Designing a nanobody against a NifU domain protein

The target is a NIF system FeS cluster assembly NifU N-terminal domain-containing protein from the Microgenomates group, possibly just one domain of it.

Target sequence: MSDDLYREEILEHYKHPHNFGELSKATVTVREANASCGDLIELQLLVRSGTIVKAKFKGVGCALSLATASILTDDIQGKTVGEALRFDEQQVIALLGTEVSPMRRKCVLLPLRALDKALEKISK

Starting nanobody: QVQLQESGGGLVQAGGSLRLSCAASGTISYVDIYGWYRQAPGKEREFVAAIFLDGYTMYADSVKGRFTISRDNAKNTVYLQMNSLKPEDTAVYYCAVVAGLAGTSEFGPYWGQGTQVTVSS

Predicted starting complex, target first:
């Protein structure tokens, strides 16, 4: 049996992801994939005066990857670029509120990798 | 409602070529992302290639230089040109889409049923 039991909040995020869609006037768009597991994400941010005012994503992937993207995009809206740059794997796992097996870490890391790439482009 | 119909699979000798197609139909306003995936017996499904609405493409390392993804937006169809096929390419190939639908808040990827590709040595 796998450890696929998730908190009700995580189940809601993958069934009805928040912020799924696109931005017509995005500051940055990034795309990332986990070739070995088939996860794919496109992340768009709107940044004004150093603050992330809106985030949207699209993707194909496992439930945990989509739920993580949904939760992460909720959390970063309203944060400064500097605040969002401080996110690491441990903080993303804390937002999920559950343990993530080593096999599942790549699902969590994909949205974070996309966020890091987007913020790097903005900081340049 | 989105329906995906894959076609173009079959048996081919190593070094040969096949062209897969996947047509999307239903209440589609547009297709944003097309993807091709494959699953060999006893293995997990793996990413093969993707093409975005703006023409950006992504490929798995194992198929780069041999496979080419393309799309025809007028027909809501994605293609996968597979050249220099190897026995290791033997799998069921699936298409998946992220599509915008008129008058709906539906989300998530839509998957096809798959088409078999068999590469003999």
């Amino acid at each position: 049996m796998s450890d696929d039991l998730y908190r009700e909040e995580i189940l809601e995020h993958y069934k009805h992801p928040h912020n799924f869609g696109e931005l017509s006037k995005a500051t940055v768009t990034v795309r990332e994939a986990n070739a070995s597991c088939g996860d794919l994400i496109e992340l768009q941010l709107l940044v004004r005066s150093g603050t992330i005012v809106k985030a949207k994503f699209k993707g194909v992937g496992c439930a945990l990857s989509l739920a993580t993207a949904s939760i992460l995009t909720d959390d970063i809206q309203g944060k400064t670029v500097g605040e969002a740059l401080r996110f690491d794997e441990q903080q993303v796992i804390a937002l999920l509120g559950t343990e993530v097996s080593p096999m599942r870490r790549k699902c969590v890391l994909l949205p974070l990798r996309a966020l890091d790439k987007a913020l790097e482009k903005i900081s340049k | 409602q989105v329906q995906l119909q894959e076609s173009g699979g079959g048996l081919v000798q190593a070094g040969g070529s096949l062209r897969l197609s996947c047509a999307a139909s239903g209440t589609i306003s547009y297709v944003d992302i097309y993807g091709w995936y494959r699953q060999a017996p006893g293995k997990e499904r793996e990413f093969v290639a993707a093409i975005f609405l703006d023409g950006y493409t992504m490929y798995a390392d194992s198929v780069k230089g041999r496979f080419t993804i393309s799309r025809d937006n007028a027909k809501n169809t994605v293609y996968l040109q597979m050249n220099s096929l190897k026995p290791e390419d033997t799998a069921v190939y699936y298409c998946a889409v992220v599509a915008g639908l008129a008058g709906t808040s539906e989300f998530g990827p839509y998957w096809g049923q798959g088409t078999q590709v068999t590469v003999s040595s």

The site spans strands carrying the target's Arg31, Leu40, Lys58 and Val60, and loops carrying Phe20, Glu22 and Ala35. Numbering is sequential along each chain, without an antibody scheme. Every structure here, and every gain, loss or tie, is a computed estimate rather than a measurement. Each mutant is a nanobody variant built on, and compared with, the best design so far, called the incumbent.

1. Q: What comes of changing tyrosine 56 to isoleucine in CDR2, where the ring rests against the target's Arg31? A: The substitution is expected to hurt, so the starting design stays. The mutant has no reliable pose; perhaps this background needs the ring's broad contact with arginine.

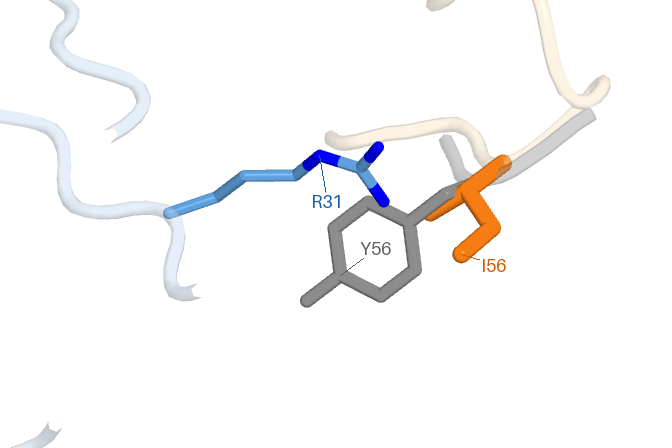
Tyrosine 56 to isoleucine beside target Arg31, with the old side chain gray, the new orange and target residues blue. Only one of the repeated predictions is pictured each time, with dashes for its possible hydrogen bonds; the description keeps to bonds found in a majority of the models.

2. Q: CDR1's tyrosine 34 has no consistent target contact. What about methionine there? A: This mutant is superior by the score and becomes the incumbent. Met34 has no consistent contact either, but framework Arg45 gains a backbone hydrogen bond with the target's Gly38. The flexible side chain may let the nanobody settle differently.

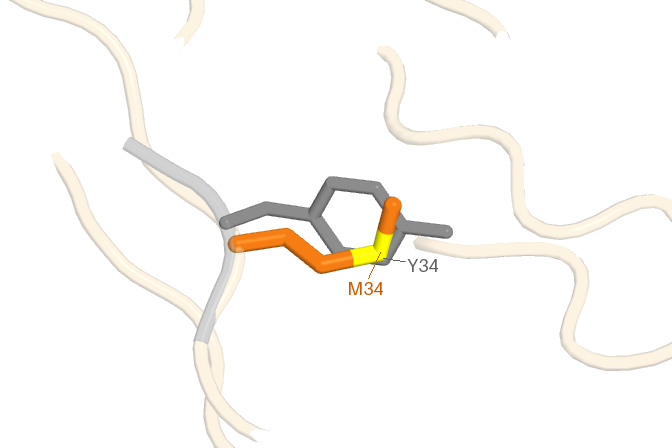
Tyrosine 34 to methionine, with no target residue near enough to draw.

3. Q: How does a mutant fare with aspartate 32 to glutamate, phenylalanine 52 to glycine, tyrosine 56 to leucine and proline 109 to histidine? The originals touch, respectively, the target's Lys58; Arg31, Leu40 and Glu42; Arg31; and Phe20. A: It is far inferior by the score and cannot be placed confidently. Glycine removes a whole packing ring, though any of the four could be responsible.

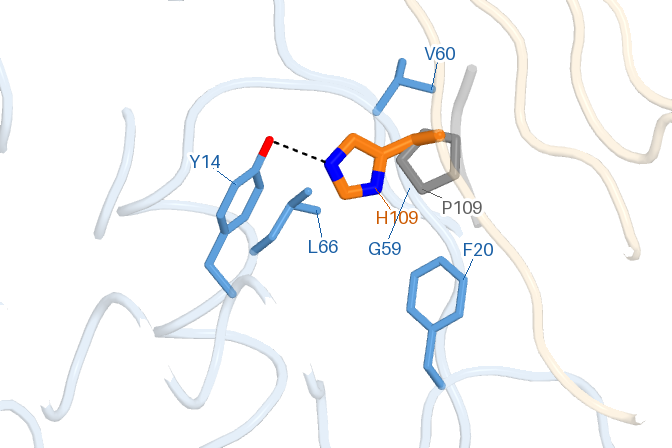
Proline 109 to histidine near target Phe20, Gly59 and Val60.

4. Q: What follows from tyrosine 30 to tryptophan, aspartate 54 to glutamate, valine 98 to phenylalanine and phenylalanine 107 to isoleucine? Tyr30 hydrogen-bonds to the target's Glu22, Asp54 pairs with its Arg31, and the other two contact its Phe20 and Lys58. A: The set is expected to hurt greatly. No dependable pose emerges, possibly because neighboring contacts are reshaped all at once.

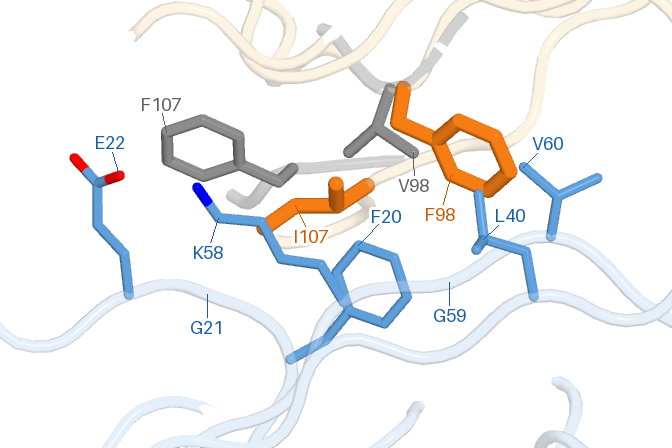
Valine 98 to phenylalanine and phenylalanine 107 to isoleucine, overlaid on the earlier pose near target Phe20 and Lys58.

5. Q: What if tyrosine 56 to isoleucine, at the target's Arg31, joins alanine 99 to valine, glycine 100 to lysine and serine 105 to aspartate, three CDR3 positions without stable contacts? A: Together they are expected to help, and all four enter the incumbent. Ile56 only grazes Arg31 and the other three still lack stable contacts, while the nanobody's Phe107 gains the target's Glu22. CDR3 may shift, but no single substitution can be credited. Isoleucine's earlier setback evidently depends on context.

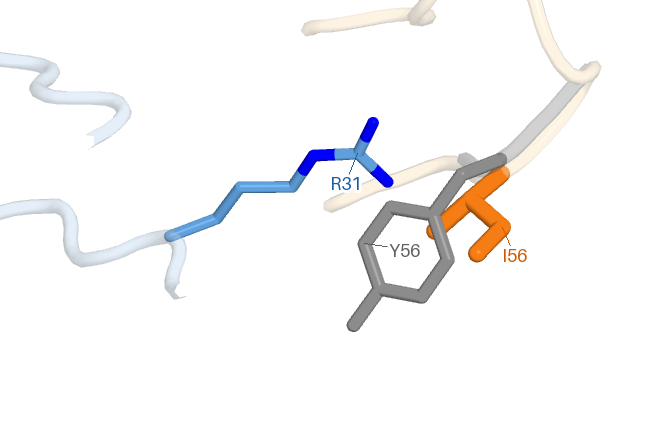
Tyrosine 56 to isoleucine next to target Arg31.

6. Q: Consider isoleucine 33 to leucine, phenylalanine 52 to methionine, valine 98 to phenylalanine and phenylalanine 107 to tyrosine. Phe52 lies against the target's Arg31 and Leu40, the rest against its Lys58, with Val98 and Phe107 also meeting Phe20. What happens? A: The score puts this mutant far below the incumbent, and its placement is uncertain. The side chains stay largely hydrophobic, suggesting that shape matters too.

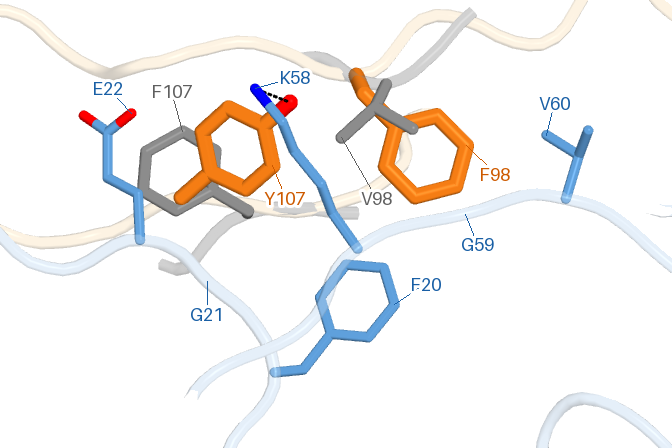
Phenylalanine 107 to tyrosine and valine 98 to phenylalanine near target Phe20, Glu22 and Lys58.

7. Q: What does tyrosine 30 to lysine do, given the tyrosine's hydrogen bond with the target's Glu22? A: It is expected to make little difference, and Tyr30 stays. Lysine forms a salt bridge with Glu22, apparently an even trade of polar contacts.

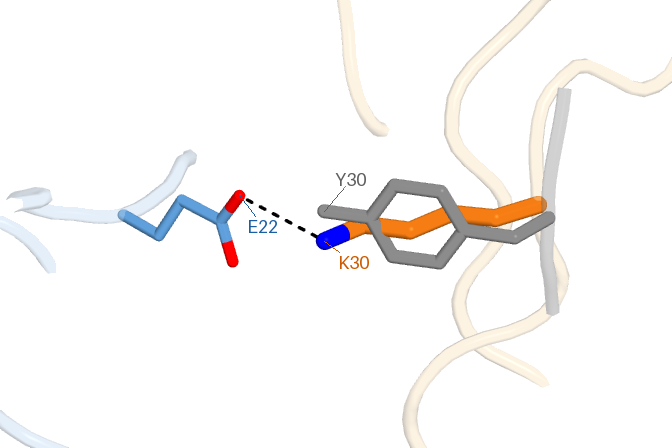
Tyrosine 30 to lysine beside target Glu22.

8. Q: Ile56 brushes the target's Arg31, while CDR3 positions 100, 102 and 105 lack stable contacts. What about isoleucine 56 to phenylalanine, lysine 100 to proline, alanine 102 to glutamine and aspartate 105 to glycine? A: The combination is expected to hurt badly. Phe56 lies against Arg31 and Gly105 skims the target's Phe20, but the nanobody's Val98 loses the target's Gly59. Proline and glycine may alter the loop's shape; the contacts alone hardly explain so large a drop.

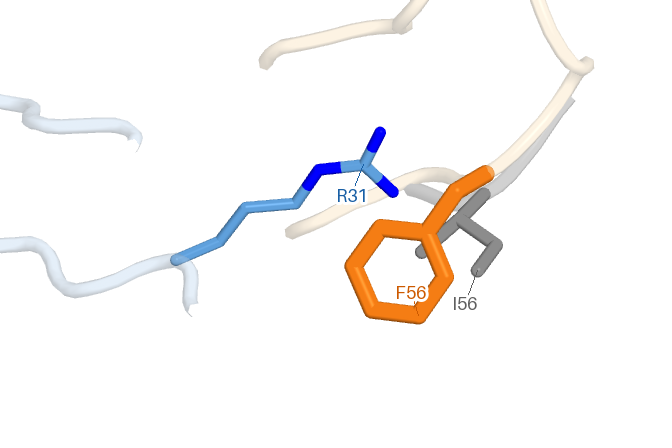
Isoleucine 56 to phenylalanine beside target Arg31.

9. Q: How does leucine 53 to arginine fare, at a CDR2 position with no regular target contact? A: The two designs are about level by the score, so leucine remains. Arginine finds no regular partner either, which probably explains the tie.

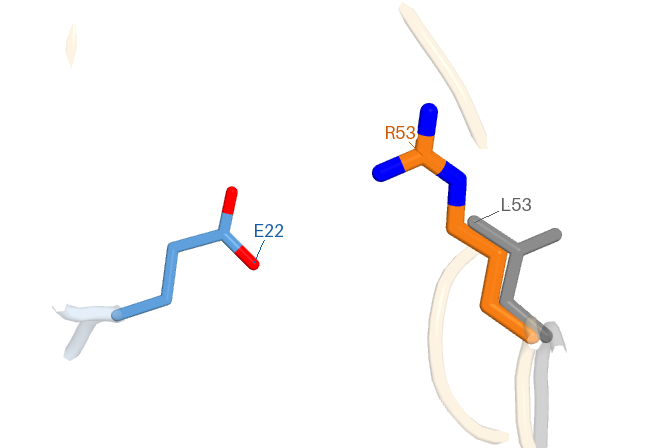
Leucine 53 to arginine, with target Glu22 drawn.

10. Q: CDR1's Asp32 forms a salt bridge with the target's Lys58, close to its acidic Glu22 and Glu42. What about aspartate 32 to glutamate alone? A: One added methylene is expected to hurt severely, and no trustworthy pose remains. The charge is unchanged, so the longer reach may misalign the bridge or bring the carboxylate nearer the target's acids.

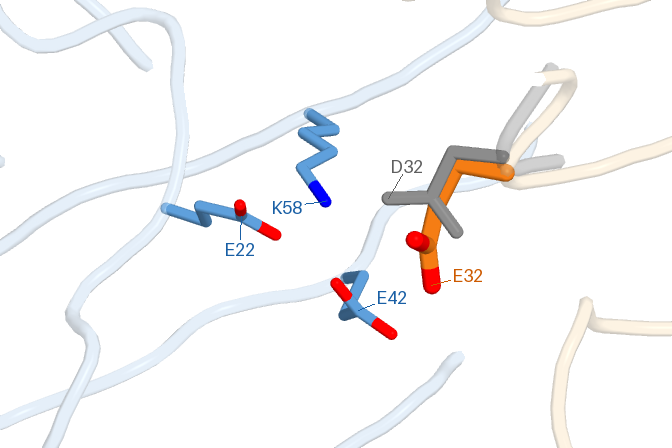
Aspartate 32 to glutamate among target Glu22, Glu42 and Lys58.

11. Q: What results from phenylalanine 107 to arginine, where the ring contacts the target's Phe20, Gly21, Glu22 and Lys58? A: By the score, the mutant is much inferior. Arginine keeps Phe20 and Gly21 and forms a salt bridge with Glu22, but puts positive charge near Lys58. The nanobody also loses Val98's contact with Lys58 and Arg45's bond to the target's Gly38. Repulsion and lost packing probably outweigh the new bridge.

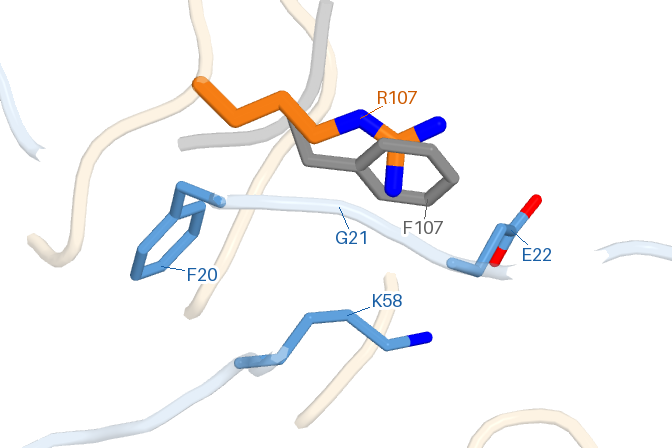
Phenylalanine 107 to arginine among target Phe20, Gly21, Glu22 and Lys58.

12. Q: What about aspartate 32 to tyrosine, methionine 34 to tyrosine, isoleucine 56 to tyrosine and valine 98 to isoleucine? Asp32 and Val98 meet the target's Lys58, Ile56 grazes its Arg31, and Met34 has no fixed partner. A: A large loss is expected, with no convincing pose. The mutant removes the Lys58 salt bridge and undoes the helpful Met34 substitution; both may contribute.

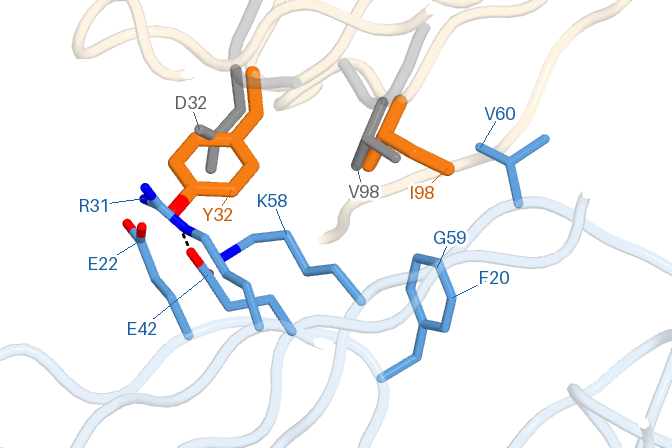
Valine 98 to isoleucine and aspartate 32 to tyrosine near target Phe20, Glu22 and Lys58.

13. Q: Take aspartate 32 to leucine, methionine 58 to glutamine, valine 97 to isoleucine and phenylalanine 107 to leucine. Asp32 and Phe107 contact the target's Lys58, Met58 covers its Arg31, Glu32, Ala33 and Leu40, and Val97 brushes its Val60. How do they do? A: The mutant proves far inferior by the score, its position unresolved. Losing a charge pair, a ring and a nonpolar contact could each matter.

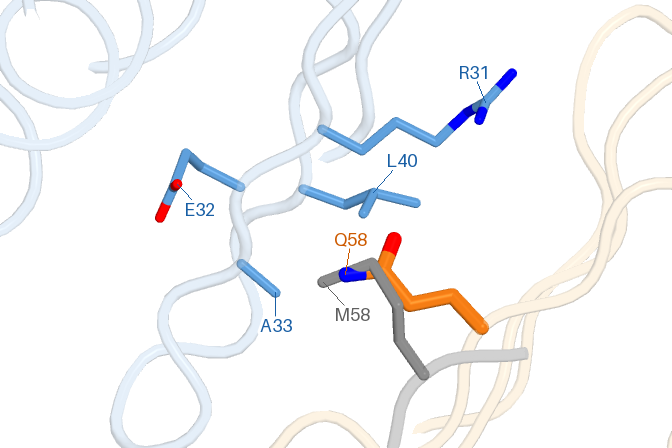
Methionine 58 to glutamine near target Arg31, Glu32, Ala33 and Leu40.

14. Q: What happens with aspartate 32 to threonine, isoleucine 33 to serine, phenylalanine 52 to aspartate and methionine 58 to glutamate? The first pair touches the target's Lys58, the second its Arg31 and Leu40. A: These are expected to hurt greatly, leaving no credible pose. Acids might seem suited to Arg31, but are probably poor partners for Leu40.

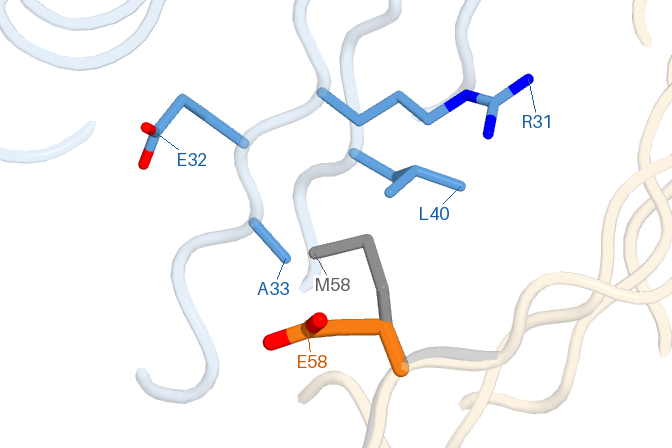
Methionine 58 to glutamate, overlaid on the earlier pose near target Arg31, Glu32 and Leu40.

15. Q: How about aspartate 32 to tyrosine, phenylalanine 52 to aspartate, isoleucine 56 to glutamate and alanine 96 to leucine? The originals meet, in order, the target's Lys58; Arg31 and Leu40; Arg31, lightly; and Val60. A: The score finds this mutant far inferior, and no pose is reliable. Lost packing, the missing salt bridge or crowding at Val60 could be at fault.

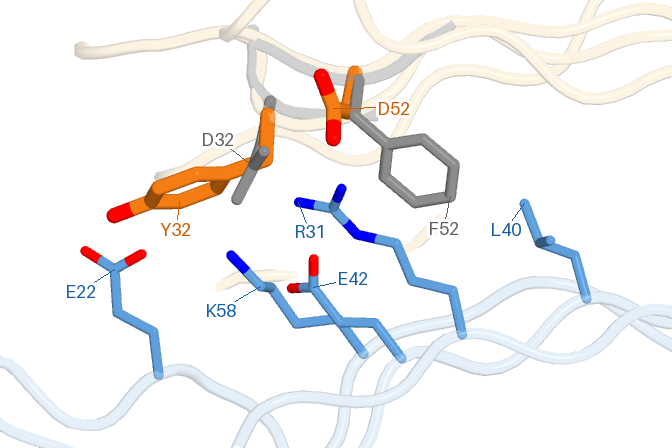
Aspartate 32 to tyrosine and phenylalanine 52 to aspartate, overlaid on the earlier pose near target Arg31, Leu40 and Lys58.

The best design is mutant 5, carrying Met34, Ile56, Val99, Lys100 and Asp105. It is far superior to the start by the score, and its predicted interface is moderately confident.

Final nanobody: QVQLQESGGGLVQAGGSLRLSCAASGTISYVDIMGWYRQAPGKEREFVAAIFLDGITMYADSVKGRFTISRDNAKNTVYLQMNSLKPEDTAVYYCAVVVKLAGTDEFGPYWGQGTQVTVSS

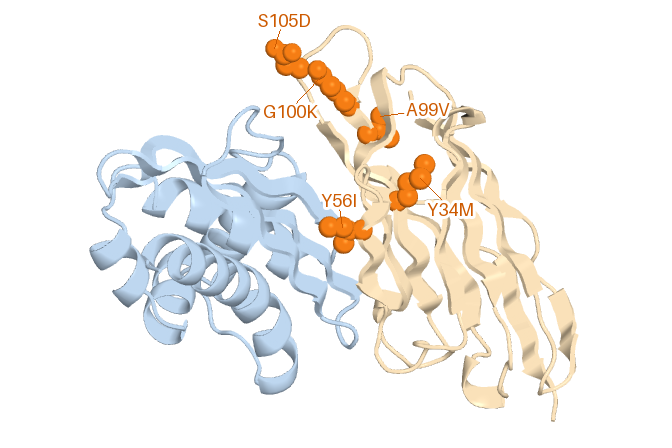
The final complex, target pale blue and nanobody pale orange, with side chains changed from the start as orange spheres.

The predictions favor a short acid at nanobody position 32, paired with the target's Lys58, and phenylalanine at 107, against its Phe20 and Lys58. Single substitutions support both. With less direct evidence, they favor nonpolar Val98 beside Phe107, and Phe52 and Met58 over the target's Arg31 and Leu40, with Asp54 bridging to Arg31. The nanobody's framework also contributes: Tyr37 and Trp111 contact the target's Val60, Arg45 and Phe47 form backbone bonds to its Gly38 and Ala35, and Glu44 pairs with its Arg104.

On the nanobody, methionine is preferred to tyrosine at 34, lysine is tolerated at 30 and arginine at 53, and position 56 depends on context. The predictions argue against lengthening Asp32, placing positive charge at 107, or replacing several packing residues at once.